# A helical minibinder against UniProt O13629

The binder covers a largely helical surface near the C-terminus of the target, UniProt O13629. Leucine, isoleucine, phenylalanine and threonine side chains form a patch there, flanked by charged residues.

Target sequence: MLEAVTNPKSSLATFSKQLNGLLQAKVVVCKSVNPYFNLALENYLYENSTAKHCLLLYTNSPSVIIGRNQNPWVEANVKLCRDNFVNIIRRKSGGGTVFHDFGNLNYSVLMNREEFSHTENASIMIQALRNLGVHARLNQRHDIVLAQSQRKISGSAYKISRNRCYHHGTMLLNSDLEGVREYLRSPSTGILSKGVSSTRSPVSNTKLLKAEFIKQVISCFLLHKSHSTTTKPLSKPRASSKRLYDIEPKSVITLEQNDLLGVPSILKAVNELQSWEWTFGQTPSFKQHLESTELSVSMDISVVHGRLEKVIFSTPNATLEHELSSIPWTGLCYESGFANTFLISGIHSKEAISILKWISDSI

Starting binder sequence: DPEEKAWELAEKAFELLRKGDFDEAVRMLQDAIQTARDIGDKEMQAVALSALGLAYERLGDLQRAMDYLEQAIRVAEQTNDEYLIELIKYALEWVKKEQ

Backbone model:
Amino acid sequence: MLEAVTNPKSSLATFSKQLNGLLQAKVVVCKSVNPYFNLALENYLYENSTAKHCLLLYTNSPSVIIGRNQNPWVEANVKLCRDNFVNIIRRKSGGGTVFHDFGNLNYSVLMNREEFSHTENASIMIQALRNLGVHARLNQRHDIVLAQSQRKISGSAYKISRNRCYHHGTMLLNSDLEGVREYLRSPSTGILSKGVSSTRSPVSNTKLLKAEFIKQVISCFLLHKSHSTTTKPLSKPRASSKRLYDIEPKSVITLEQNDLLGVPSILKAVNELQSWEWTFGQTPSFKQHLESTELSVSMDISVVHGRLEKVIFSTPNATLEHELSSIPWTGLCYESGFANTFLISGIHSKEAISILKWISDSI
Amino acid sequence: DPEEKAWELAEKAFELLRKGDFDEAVRMLQDAIQTARDIGDKEMQAVALSALGLAYERLGDLQRAMDYLEQAIRVAEQTNDEYLIELIKYALEWVKKEQ
Repeated sequence: MLEAVTNPKSSLATFSKQLNGLLQAKVVVCKSVNPYFNLALENYLYENSTAKHCLLLYTNSPSVIIGRNQNPWVEANVKLCRDNFVNIIRRKSGGGTVFHDFGNLNYSVLMNREEFSHTENASIMIQALRNLGVHARLNQRHDIVLAQSQRKISGSAYKISRNRCYHHGTMLLNSDLEGVREYLRSPSTGILSKGVSSTRSPVSNTKLLKAEFIKQVISCFLLHKSHSTTTKPLSKPRASSKRLYDIEPKSVITLEQNDLLGVPSILKAVNELQSWEWTFGQTPSFKQHLESTELSVSMDISVVHGRLEKVIFSTPNATLEHELSSIPWTGLCYESGFANTFLISGIHSKEAISILKWISDSI
Repeated sequence: DPEEKAWELAEKAFELLRKGDFDEAVRMLQDAIQTARDIGDKEMQAVALSALGLAYERLGDLQRAMDYLEQAIRVAEQTNDEYLIELIKYALEWVKKEQ
């Protein structure tokens, strides 16, 4: 049920007008730090915006964002994230895992399929950086790197469909780069994953003020898209930074999450992004092999849709092997500590208990 | 058949917990604990309290997880099942570990 829609007809007419303005906006600056809402908003604009190009800018609270086809147990320390209130979110675009916090700015350019370019939006970001004294370039992986150190300051990914696409990325301004290592350091061993692996690169902050960078990105975006619609050559891409976004003030909208509580498709998308079935259940199938020389046992696990499909034990003790195989493993969530419930809820031999403890310590 | 009912609630709750239905598992475990208390089955009460602690660990509420596991130990110590006590203590230590 929509919590925001309790109203008489006059409030509905005002909301409809505001929503139409949003769908025509060339720039949307979202003040929400809720990563589930921000990604849902991105998809909503991707599907419904009528602007030829739309720039969305937002910041997320501390979050690990995994790519559409990645394995979260390979890319992150899932338990550490949960224990420290760091979100784990699967995005709808491909690519590798990133960490977002209050010290980075996320950008997304939504456009028609025929407008897609690997380099055009990166050029806009590079110009905005250059106008603020940061010298950067695009590398062969389509990352933006500092010109001197070659350290990565922005990674990006794409979602491309038949008619629409978006190019989105992160810009490192003042992120906690030291803290991110622990959340992205998986404790798992023995995983054979078919998912996309992240390629880690050395990173750096630009140390720019977020408000100043936002102003420059908006100015460069609007100037660049103005020239593209007229097909004029760009003769002077630089403009006075603080005045350009004032030229088209009605085409720049600032949003908060509460402005869109009445949009059912956004609410539905938020609920999907928050679901276990999306974040973990959409993981490409994988296998894991674990061994204990002390216990003379090995364990082979097949995982499908984030759940145990098959578990095979190998041990010289055939009675023990049979006992372990009789446990109903199939269908259980693949998560740290899943074996603990069998320790407590069943009657097992001492040898089986030792192995269940080992499983709890290894996954 | 209050004893059978308590056992059925606990079994369903463990199944829900293993499948990731934590909110419903918590509700069922609260019922199982009360039923076990009403019939005086301290082993069942300790098992259900332990499962509740594990459920809160999965939900990310480590303080409640430890509180319920500690309660489970105290109840289990009123039984003659030294093995159950050992297993609950293991689960408590597992919850306390950093990854």

Every structure and binding effect described here is a computational prediction, not a measurement. Each round mutates the template, meaning the best design so far.

## Round 1: R18S+L62N+W94Y

Binder Arg18, in helix 1, lies against target Leu332, Thr341 and Phe342 and hydrogen-bonds to Cys333, Thr341 and Ser345. Leu62, in helix 4, touches target Asp83, while Trp94, in helix 5, meets target Lys79, Ser336, Gly337 and Ser360.

The mutations leave a far weaker predicted binder, and the template stays. The variant has no reliable placement. Shrinking two large interface residues is a plausible cause, though their effects cannot be separated.

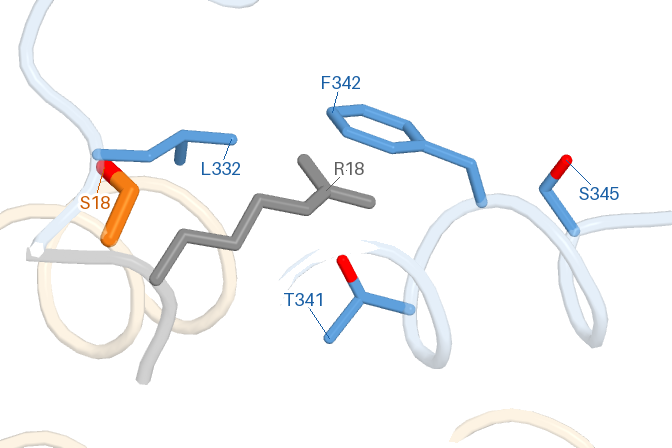
R18S near target Leu332, Thr341, Phe342 and Ser345, with the old side chain gray, the new one orange and target residues blue. Throughout, dashed lines are the polar contacts of just the one model drawn; the description keeps to bonds found in a majority of the models.

## Round 2: S50L+Y83R+L87F

Binder Ser50, in helix 3, rests on target Ile344. In helix 5, Tyr83 and Leu87 touch target Ile353, and Leu87 also reaches Leu343.

There is reason to expect much weaker binding, so the mutations are dropped. The binder's position is uncertain, but larger side chains at 50 and 87 may crowd the interface.

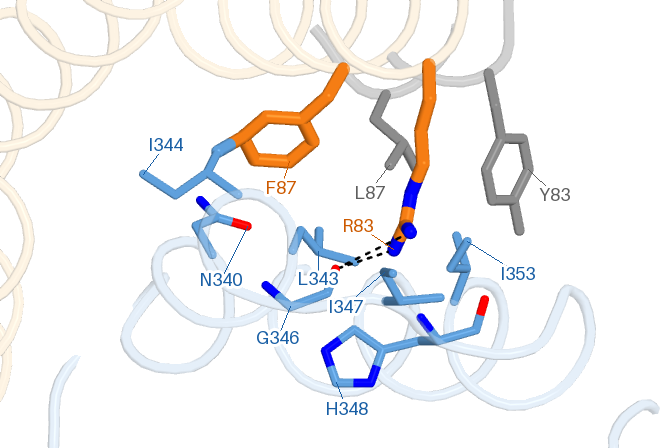
Y83R+L87F near target Leu343, Ile344, His348 and Ile353.

## Round 3: R58W+Y83R

Binder Arg58, in helix 3, forms a salt bridge with target Glu335, and Tyr83 leans on target Ile353.

Placed in the template, this pair shifts predicted binding sharply for the worse and is discarded. No dependable pose emerges. Tryptophan cannot keep the salt bridge, and its bulky ring may fit poorly.

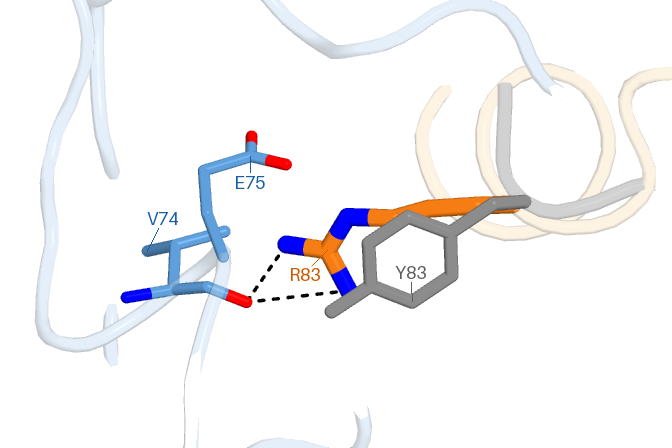
Y83R with target Val74 and Glu75, the old binder laid onto the new pose.

## Round 4: R58Y+Y83R

The same binder residues change: Arg58, paired with target Glu335, and Tyr83, against target Ile353.

Against the template, the prediction is a tie, and nothing carries forward. Tyr58 hydrogen-bonds to the backbone of target Gly337, while Arg83 only grazes the target. Position 58 alone separates this variant from the previous one, so tyrosine suits it better than tryptophan, perhaps because the new bond offsets the lost salt bridge.

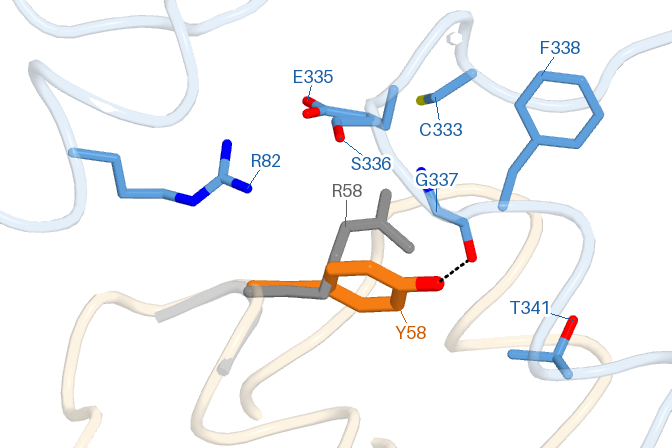
R58Y among target Arg82, Glu335, Ser336 and Gly337.

## Round 5: R18W+A91L

Binder Arg18 packs and hydrogen-bonds around target Thr341. Ala91, in helix 5, scarcely reaches target Ile344.

The pair yields a stronger predicted binder, which becomes the template. Trp18 lies on target Pro328, Leu332 and Phe342 and keeps a hydrogen bond to Thr341. Leu91 settles against target Asn340 and Ile344, and binder Phe14 gains contact with Ile344 as Ser50 loses it. Better nonpolar burial probably helps, though neither mutation is tested alone.

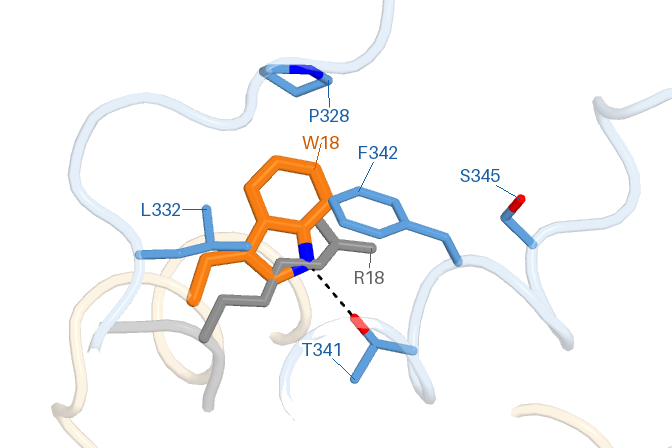
R18W beside target Pro328, Leu332, Thr341 and Phe342.

## Round 6: G20W+L62K

Binder Gly20, in a loop, brushes target Cys333, and Leu62 now only skims target Asp83.

Binding is expected to be neither stronger nor weaker, so the template stands. Trp20 contacts target Trp276, Cys333 and Glu335, and Lys62 forms a salt bridge with Asp83. These gains may be cancelled as binder Leu17 and Lys19 lose their contacts with target Thr341 and Arg307, respectively.

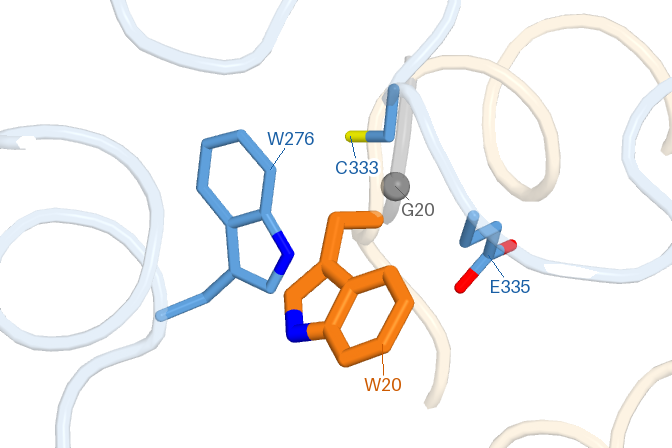
G20W beside target Trp276, Cys333 and Glu335.

## Round 7: L17M+W18R

In binder helix 1, Leu17 touches target Thr341, and Trp18 covers target Pro328, Leu332 and Phe342.

Introduced into the template, the pair leaves computed binding about where it was and is not kept. Met17 still meets Thr341. Arg18 lies on Leu332 and Phe342 without its earlier hydrogen bonds, suggesting that its long carbon chain can stand in for the ring.

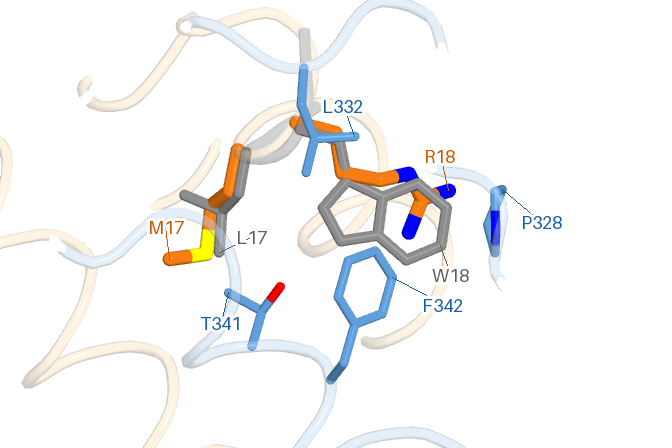
L17M+W18R near target Pro328, Leu332, Thr341 and Phe342.

## Round 8: L17M+Y83R

Binder Leu17 rests on target Thr341, and in this template Tyr83 lies against target Lys350.

The predicted advantage goes to the variant, which becomes the template. Met17 keeps the Thr341 contact, Arg83 lightly touches target His348 and Ile353, and binder Leu87 regains target Leu343. These small changes do not clearly explain the gain.

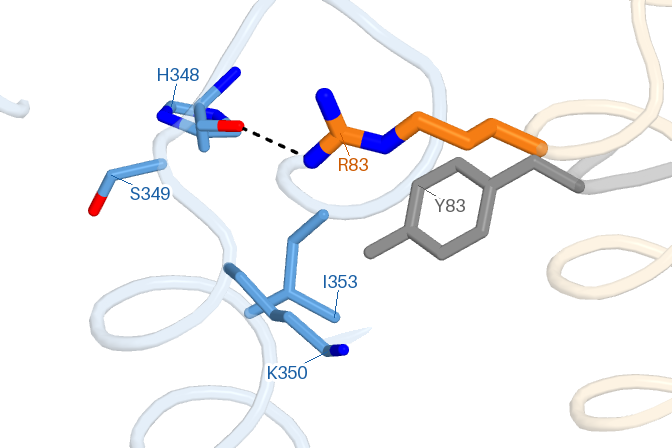
Y83R near target His348, Ser349, Lys350 and Ile353.

## Round 9: F14N+K19Y+L91Q

In binder helix 1, Phe14 covers target Thr341, Ile344 and Ser345, and the Lys19 backbone hydrogen-bonds to target Arg307. Leu91 contacts target Asn340 and Ile344.

The result is a far weaker predicted binder, and the template stays. No trustworthy pose remains. Polar amides at 14 and 91 probably make poor partners for Ile344, although Tyr19 may also contribute.

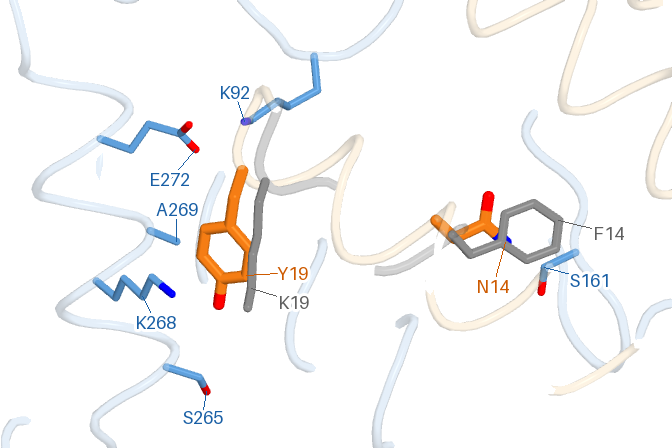
F14N+K19Y with target Lys92, Ser161, Lys268 and Glu272, the old binder laid onto the new pose.

## Round 10: M17L+W18R+S50A

Binder Met17 touches target Thr341, while Trp18 hydrogen-bonds to it and covers target Leu332 and Phe342. Ser50 just reaches target Ile344.

Slightly stronger binding is expected, and all three mutations enter the template. Leu17 and Ala50 keep their predecessors' contacts. Arg18 retains the packing and hydrogen-bonds to target Thr341, Ser345 and, backbone to backbone, Cys333. Binder Arg83 also settles on target Ile353. The added bonds may help, but the credit cannot be divided.

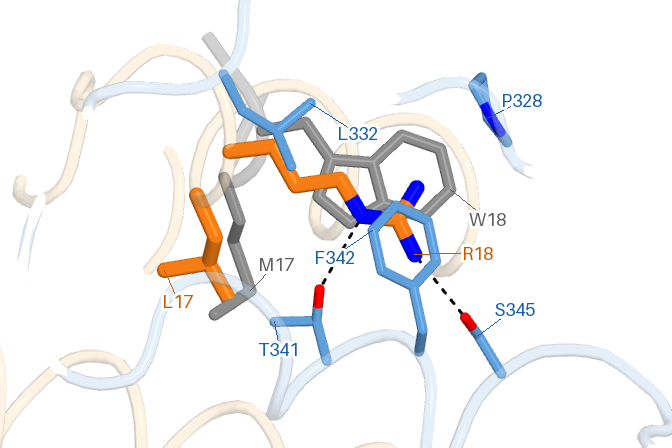
M17L+W18R near target Leu332, Thr341, Phe342 and Ser345.

## Round 11: A10L+E43K

Binder Ala10, in helix 1, and Glu43, in helix 3, make no steady target contact.

In the template, these mutations leave modelled binding essentially unchanged and are not adopted. Neither new side chain engages the target, which likely explains the tie, although binder Glu98 gains a salt bridge with target Lys79.

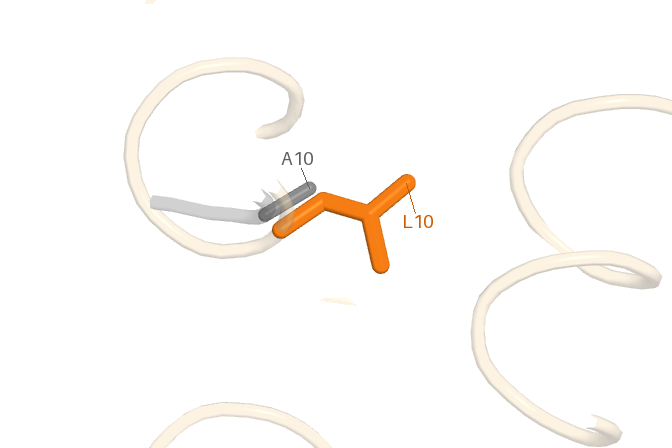
A10L, with no target residue close enough to draw.

## Round 12: L17W+A50S+L91A

Binder Leu17 sits on target Thr341, Ala50 grazes target Ile344, and Leu91 lies against target Asn340 and Ile344.

The predicted advantage goes to the template by a wide margin. Trp17 still touches Thr341 and Ser50 grazes Ile344, but Ala91 loses steady contact, and binder Phe14 lifts off both target residues. A gap at 91, excess bulk at 17, or both could be responsible.

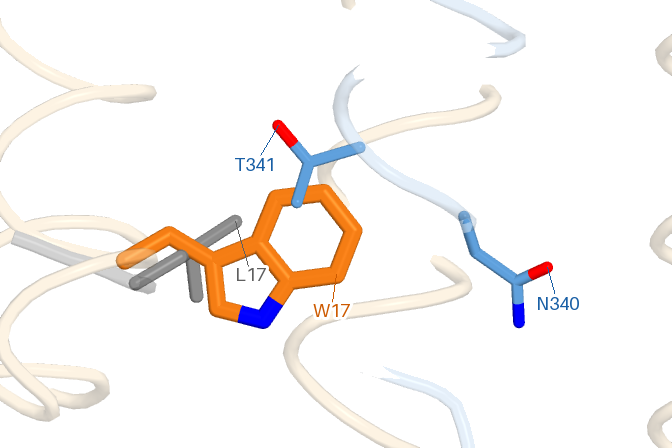
L17W beside target Asn340 and Thr341.

## Round 13: L17F+A50S+L91A

The mutations again replace binder Leu17, on target Thr341, and binder Ala50 and Leu91, beside target Ile344.

They leave a much weaker predicted binder and are dropped. Phe17 meets Thr341 and Ser50 meets Ile344, which Ala91 hardly reaches. Binder Phe14 and Leu54 lose Thr341, and Leu87 loses target Ile353. Once more, an aromatic at 17 and a short side chain at 91 are confounded as possible causes.

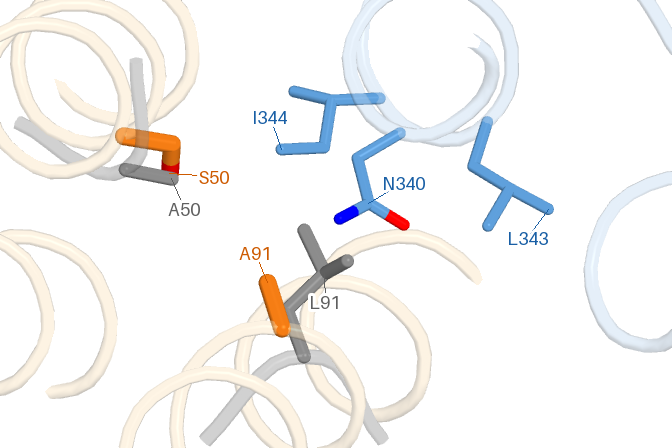
A50S+L91A near target Asn340, Leu343 and Ile344.

## Round 14: A10L+L17M+E43K

Binder Leu17 contacts target Thr341, while Ala10 and Glu43 lie off the interface.

There is reason to expect about the same binding, so the template stands. Met17 keeps the contact, and Leu10 and Lys43 make none. Binder Arg18 loses hydrogen bonds, possibly offset by a new salt bridge from binder Glu86 to target Lys357.

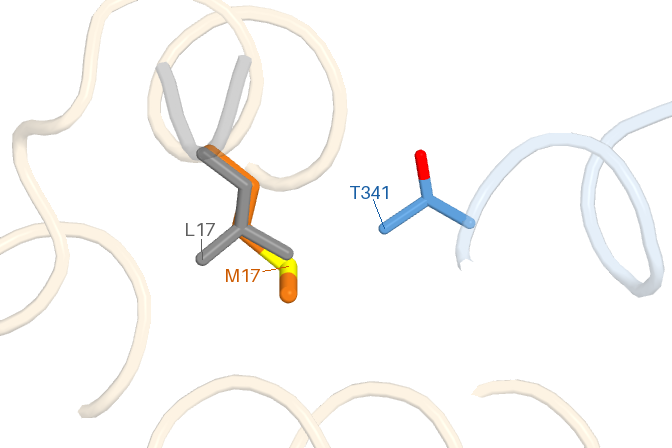
L17M beside target Thr341.

## What the target wants

The best design comes from round 10 and differs from the start by S50A+Y83R+A91L. Its predicted binding is far better than the starting binder's, with moderate confidence in the modelled interface.

Final binder sequence: DPEEKAWELAEKAFELLRKGDFDEAVRMLQDAIQTARDIGDKEMQAVALAALGLAYERLGDLQRAMDYLEQAIRVAEQTNDERLIELIKYLLEWVKKEQ

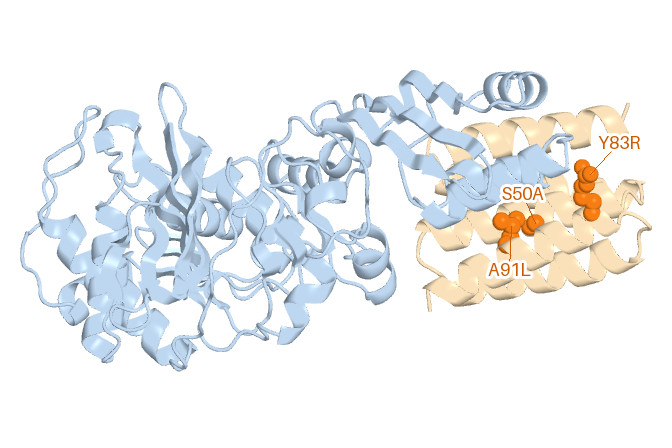
The final complex, with the target pale blue, the binder pale orange and side chains that differ from the start as orange spheres.

The predictions favor nonpolar cover over target Asn340, Thr341 and Ile344, supplied by binder Phe14, Leu54 and Leu91, with leucine or methionine at 17 and a small residue at 50. Position 18 accepts arginine or tryptophan, both long enough to lie on target Leu332 and Phe342.

Binder Leu87, Tyr90 and Trp94 extend the packing along helix 5, and Arg83 touches target Ile353 and hydrogen-bonds to the His348 backbone. Binder Glu57, Arg58 and Lys97 pair with target Lys79, Glu335 and Asp361, respectively, though tyrosine appears tolerable at 58.

The predictions disfavor tryptophan at 58. They also disfavor combinations that shrink 18 and 94, enlarge 50 and 87, make 14 and 91 polar, or join an aromatic at 17 with alanine at 91. These warnings apply to the combinations tested, since no mutation is tried singly.